Biochemist: How does a binder grip a site where greasy helical side chains sit beside a strand whose backbone needs hydrogen-bond partners? That is the problem posed by a putative pterin-4-alpha-carbinolamine dehydratase from Acidimicrobiia.

The target sequence is: MSPDNQRLLSDEEIAAALASSEFSGWARQGDKLCASFKFVDFSEAFGFMSRVALISERLFHHPEWSNVWSEVQIAITNHAAGGITELDLEFARQVNRLS

The starting minibinder, 94 residues long, is: SPFSPGELEALRRELQRIVGELAAIIEALLSRFGFKFNFDRIPVTREGLLGTARGAERMAHFALAFTDPDDEASRTIARERLAEAAAIRERLEQ

Here is the predicted structure of the unmutated complex.
């Protein structure tokens, strides 16, 4: 894992990233990035969740997340760094590419 | 639809049991993620139940792929729930 993945992003850096369409659906909530994803049914939601789990293992970076029927809620932060880092943005970027 | 509301509700209850048992296995596998399923809102329609049955099959395959090979209890549950979910899916597709 790159040393840059432990640097806390400034409020300005986070705002600039979230303004990009690349991070559509993601929002800052305190020291976490949060998004909610809706699907046509549970089968599609679970398929998505399985792919997110694989991203988490590949990045060695794990979200807090939950599912209610066809909806998946995801929150991510870098606990070791104490806030939002580039690793959190990379996670959000890869999750958004699953669509 | 060939299904009465009573039949759809009976299938919903059966599917809720199936996904609940599979969810316990998967939540244990994903425990460091803090992940929790919630099945309180399974739609009682043919299409909603079909999606749930297909999802249960995906859950069972995930559990079989990632559960410790020596955890025979969990693997037995996953195989049995897979068969039940597949039978329900086939019934709903007719």

Structural biologist: All the structures and binding outcomes we discuss are computed predictions, not measurements.

Biochemist: Round 1 is Met59→Phe, in the binder's second helix, where methionine rests against the target's Phe42 and Phe46. What happens?

Structural biologist: It is predicted to weaken binding greatly, and no reliable bound arrangement emerges. A rigid ring probably cannot fit where the flexible methionine does.

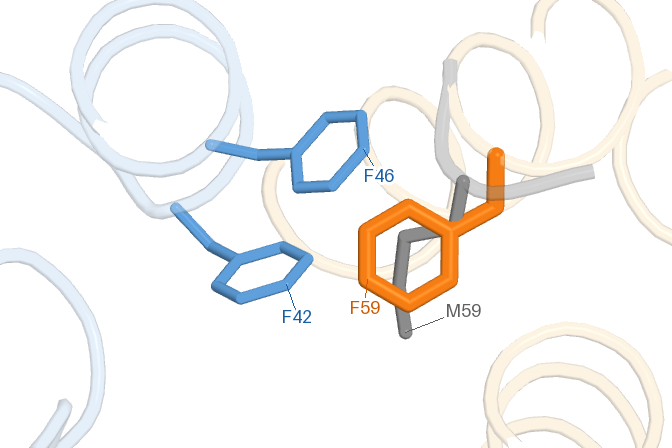
Met59→Phe, with the old side chain in gray, the new one in orange and target Phe42 and Phe46 in blue. These views use one predicted model apiece and draw its polar contacts as dashes; a bond that most other predictions lack is treated as absent in the text.

Biochemist: What about Gly55→Thr, in the same helix? The glycine just grazes target Phe42, Ser43 and Phe46.

Structural biologist: That is predicted to diminish binding sharply, leaving the binder's placement uncertain. The helix likely passes too close to the target to admit a branched side chain.

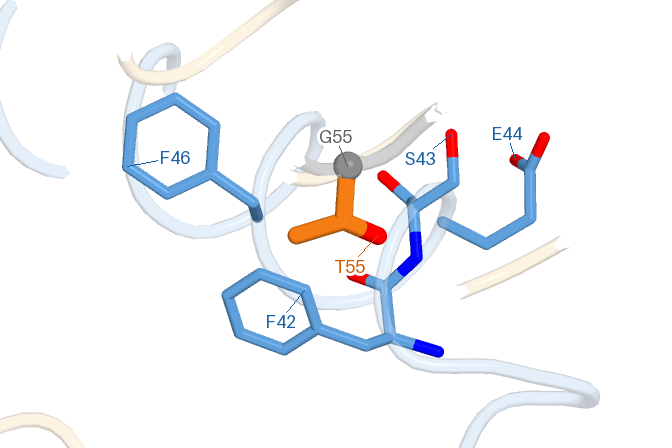
Gly55→Thr, overlaid on the parent's pose, with target Phe42, Ser43, Glu44 and Phe46.

Biochemist: Gly51, also in that helix, makes a backbone-to-backbone hydrogen bond with target Ser43. How does Gly51→Ser fare?

Structural biologist: Binding is predicted to weaken, with no convincing complex. Even a small side chain may hinder the close approach that bond requires.

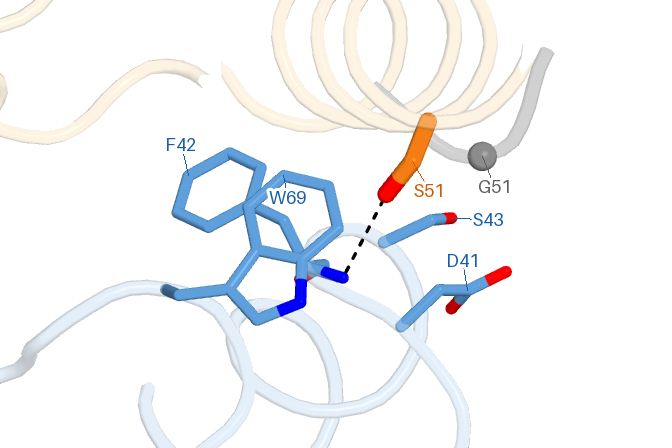
Gly51→Ser beside target Asp41, Phe42, Ser43 and Trp69.

Biochemist: Round 4 is Ile77→Thr, in the third helix, where isoleucine has no consistent target contact.

Structural biologist: Predicted binding is essentially unchanged. Threonine doesn't engage the target either, and the starting design remains the parent sequence.

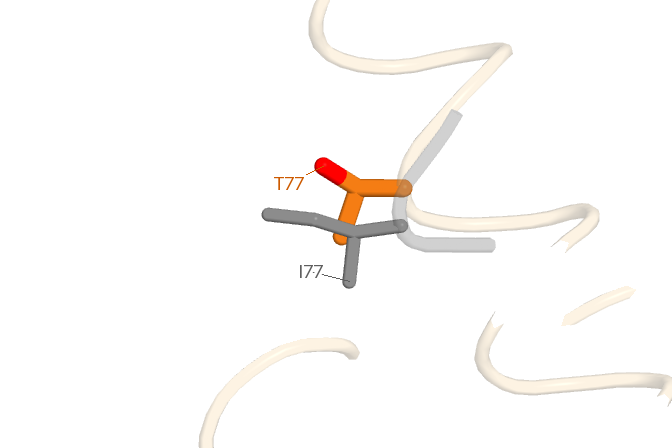
Ile77→Thr, with no target residue near enough to show.

Biochemist: And Arg54→Ser? That arginine, in the second helix, only brushes target Ser43.

Structural biologist: Binding is expected to stay about level, so the change is not kept. Serine brushes Ser43 too, and a new contact between binder Arg32 and target Phe60 brings no evident benefit.

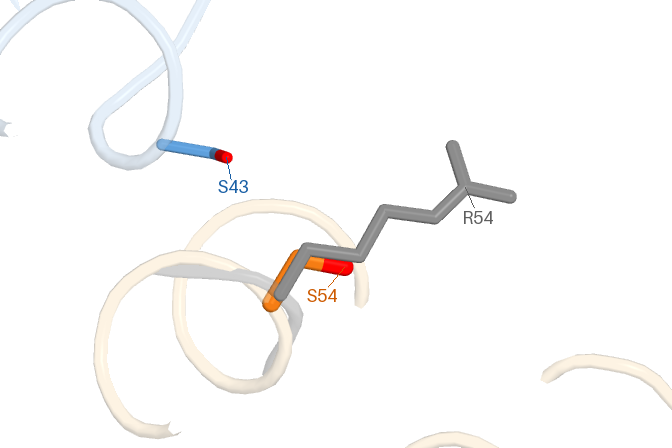
Arg54→Ser near target Ser43.

Biochemist: Round 6 is Gly51→Lys, again at the glycine bonded to target Ser43.

Structural biologist: Lysine is predicted to weaken binding severely, and the binder finds no dependable placement. With serine harmful and the longer lysine more so, I infer a shortage of room.

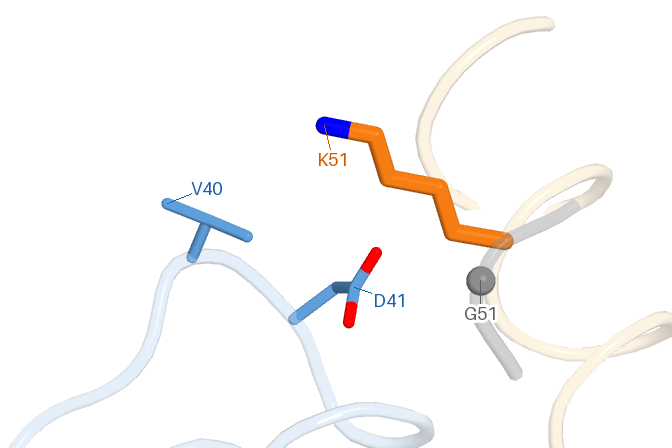
Gly51→Lys with target Val40 and Asp41.

Biochemist: On the binder's strand, Phe35 lies against target Met49 and Trp65. What does Phe35→Leu do?

Structural biologist: It is predicted to boost binding greatly, and this variant becomes the parent sequence. Leucine keeps the Trp65 contact but loses Met49, while binder Phe33 gains a backbone hydrogen bond to Trp65. A smaller hydrophobic side chain may let the chains settle together.

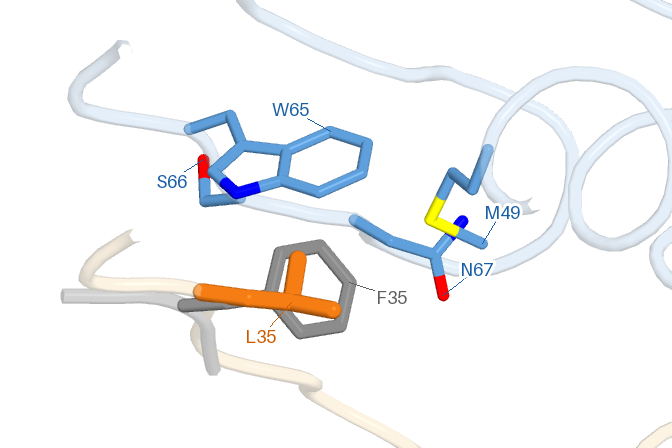
Phe35→Leu among target Met49, Trp65, Ser66 and Asn67.

Biochemist: Round 8 is Phe33→Ser, in the preceding loop. Besides making that bond, the phenylalanine touches target Ala53, Ser56, Glu57, His62 and Trp65.

Structural biologist: The change is predicted to strengthen binding and is carried forward. Serine retains only the backbone bond and packing with Trp65, but binder Phe66 now meets target Leu54. Perhaps removing the ring lets the second helix seat better, so a residue with many contacts need not be the best choice.

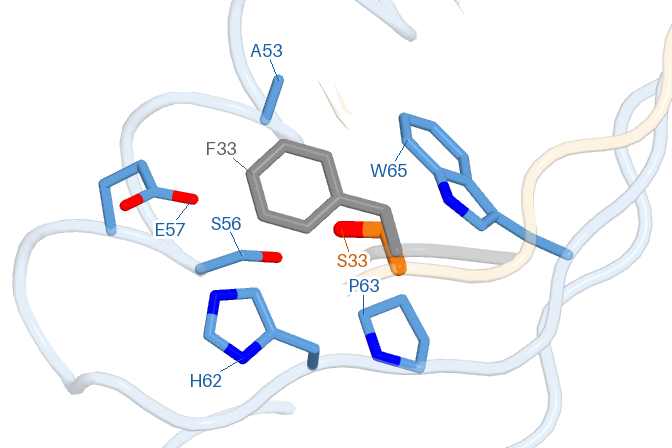
Phe33→Ser with target Ala53, Ser56, Glu57, His62, Pro63 and Trp65.

Biochemist: With Ser33 in place, what about Leu35→Phe? The leucine currently leans on target Trp65.

Structural biologist: Restoring the ring is predicted to diminish binding greatly, so leucine stays. Phenylalanine touches target Met49, Trp65 and Asn67, but binder Lys36 loses its backbone hydrogen bonds with Trp65 and Asn67, and binder Phe37 loses contact with Asn67. The extra bulk seems to pry the paired strands apart.

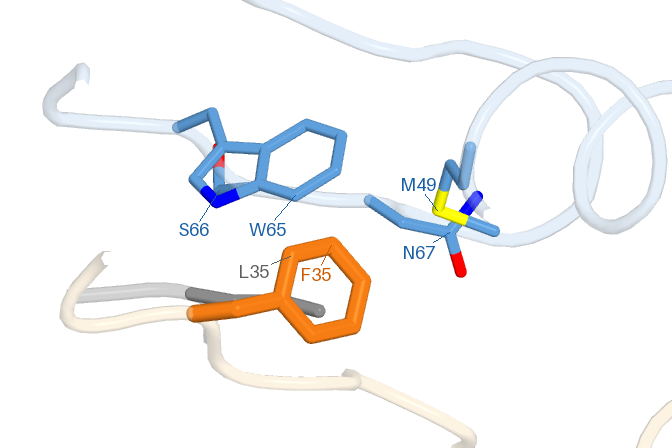
Leu35→Phe among target Met49, Trp65, Ser66 and Asn67.

Biochemist: Round 10 is Arg58→Ala, in the second helix. Arginine hydrogen-bonds to the backbone of target Ser43, lies against Ser43 and Phe46, and forms a salt bridge with Glu44.

Structural biologist: Binding is predicted to weaken drastically, and no trustworthy complex appears. Alanine presumably has neither the reach nor the charged, hydrogen-bonding tip to replace those interactions.

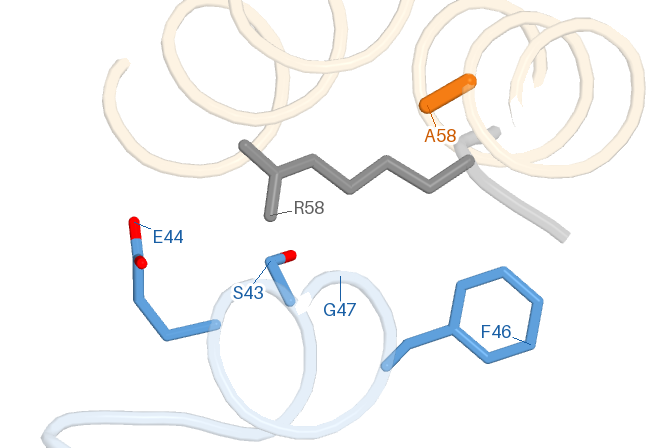
Arg58→Ala beside target Ser43, Glu44, Phe46 and Gly47.

Biochemist: How about Arg41→Lys, in the loop after the strand, where arginine touches target Val68?

Structural biologist: That makes no appreciable difference to predicted binding, and arginine stays. Lysine also touches Val68, suggesting that either hydrocarbon stem will serve.

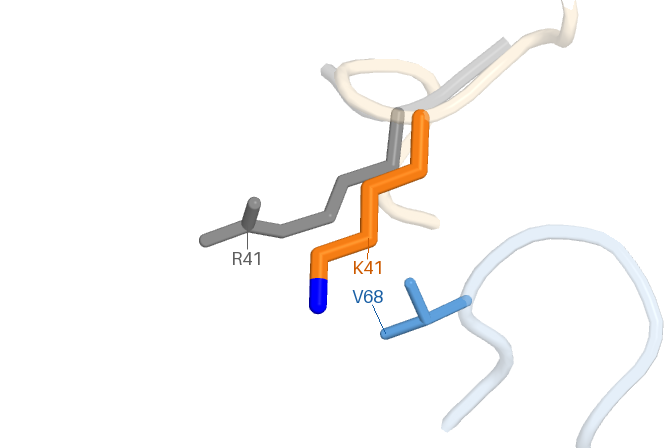
Arg41→Lys next to target Val68.

Biochemist: Round 12 is Gly34→Pro, just before the strand. The glycine makes only glancing contact with target Pro63 and Trp65.

Structural biologist: Proline is predicted to boost binding and joins the parent sequence. It nestles against target Glu64 and forms a backbone hydrogen bond with Trp65, while binder Leu35 picks up target Met49. Proline has no amide hydrogen, so its carbonyl must be the acceptor. Its ring may hold the loop in a shape suited to strand pairing.

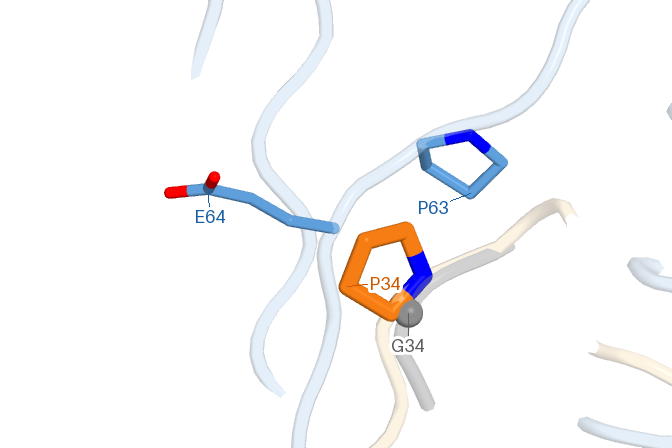
Gly34→Pro with target Pro63 and Glu64.

Biochemist: Now that Leu35 touches target Met49 and Trp65, what comes of Leu35→Val?

Structural biologist: Predicted binding holds about steady, and leucine is retained. Valine keeps only Trp65. Binder Ser33 and Phe62 gain target His62 and Ala53, respectively, while binder Leu30 and Phe37 lose target Ala53 and Phe42. These shifts may cancel, and both aliphatic residues seem to fit better than phenylalanine.

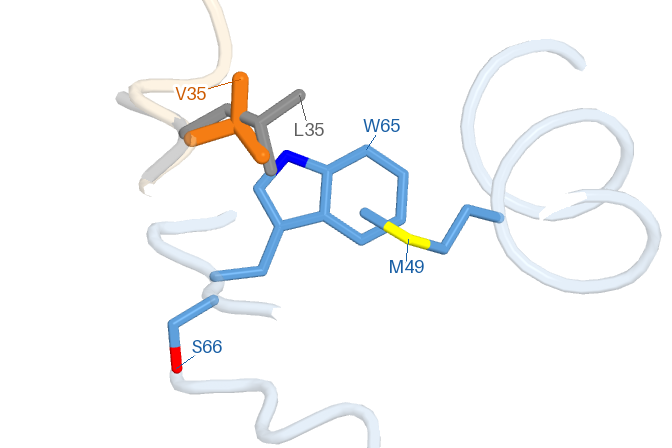
Leu35→Val near target Met49, Trp65 and Ser66.

Biochemist: In the first helix, Ile26 sits against target Phe46. What does Ile26→Thr do?

Structural biologist: It is predicted to diminish binding. Threonine still touches Phe46, so the contacts alone don't explain this. A smaller, more polar side chain may cover the ring less well.

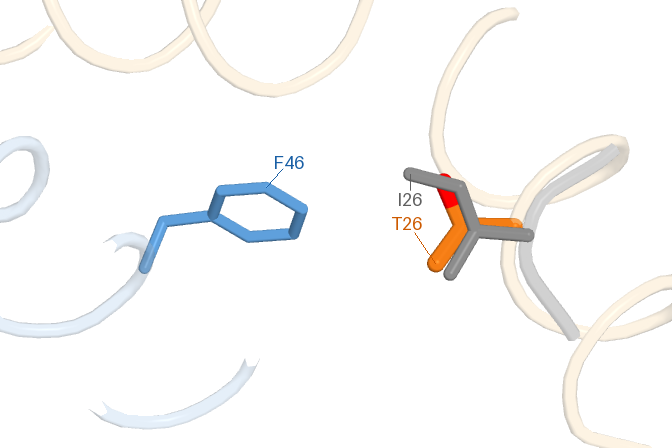
Ile26→Thr beside target Phe46.

Biochemist: Round 15 is Asp70→Ser, at a binder loop position with no lasting target contact.

Structural biologist: The predicted effect on binding is negligible. Serine makes no stable contact either, and the parent sequence stands.

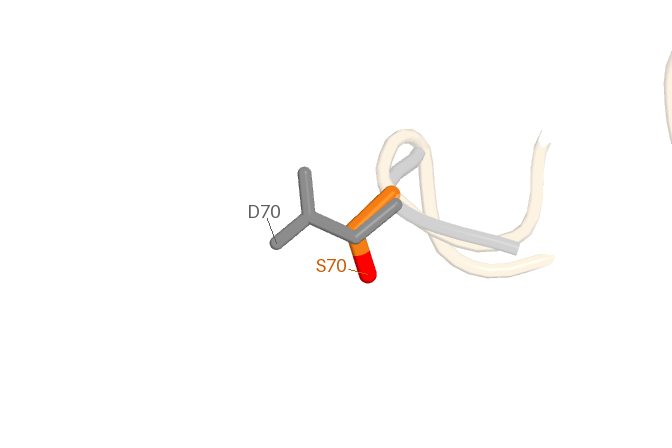
Asp70→Ser, with no target residue close enough to draw.

Biochemist: And Phe62→Gln, in the binder's second helix? That ring lies against target Phe46 and Ser50.

Structural biologist: Glutamine is predicted to weaken binding. It keeps Phe46 but loses Ser50, and binder Leu30 loses target Ala53. Binder Ser33 and Leu35 gain target His62 and Ser66, respectively, apparently without compensating. A polar amide is probably a poor substitute for a broad nonpolar face here.

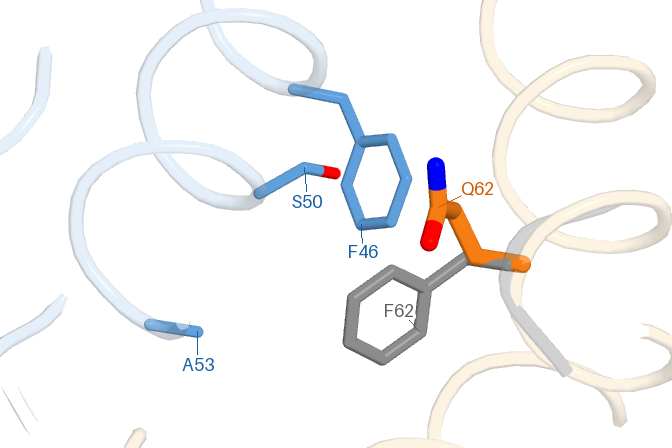
Phe62→Gln with target Phe46, Ser50 and Ala53.

Biochemist: Which design comes out best overall?

Structural biologist: The one carrying Phe33→Ser/Gly34→Pro/Phe35→Leu. Together these changes are predicted to strengthen binding greatly over the start, with a confidently modelled interface.

Its sequence is: SPFSPGELEALRRELQRIVGELAAIIEALLSRSPLKFNFDRIPVTREGLLGTARGAERMAHFALAFTDPDDEASRTIARERLAEAAAIRERLEQ

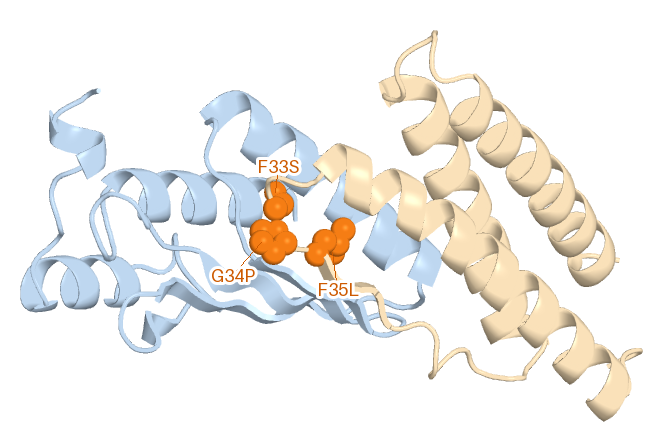
The whole final complex, with the target in pale blue, the binder in pale orange and the side chains of Phe33→Ser/Gly34→Pro/Phe35→Leu as orange spheres.

Biochemist: So what does this target want from a binder?

Structural biologist: The predictions favor backbone pairing with target Trp65 and Asn67, supplied by binder Pro34, Lys36 and Asn38. Along that stretch of the binder they prefer a small serine at 33, proline at 34, and leucine or valine at 35, and they disfavor phenylalanine at 33 or 35.

They also favor hydrophobic cover for target Phe42 and Phe46, provided by binder Ile26, Phe37, Phe39, Met59 and Phe62, although Phe37 and Phe39 are never varied. Polar replacements at 26 and 62, or a rigid ring at 59, look best avoided.

Around target Ser43, they favor glycine at binder positions 51 and 55, probably for clearance, and arginine at 58 to reach the Ser43 backbone and Glu44. Binder positions 41, 54, 70 and 77 tolerate the changes tried, with no predicted gain.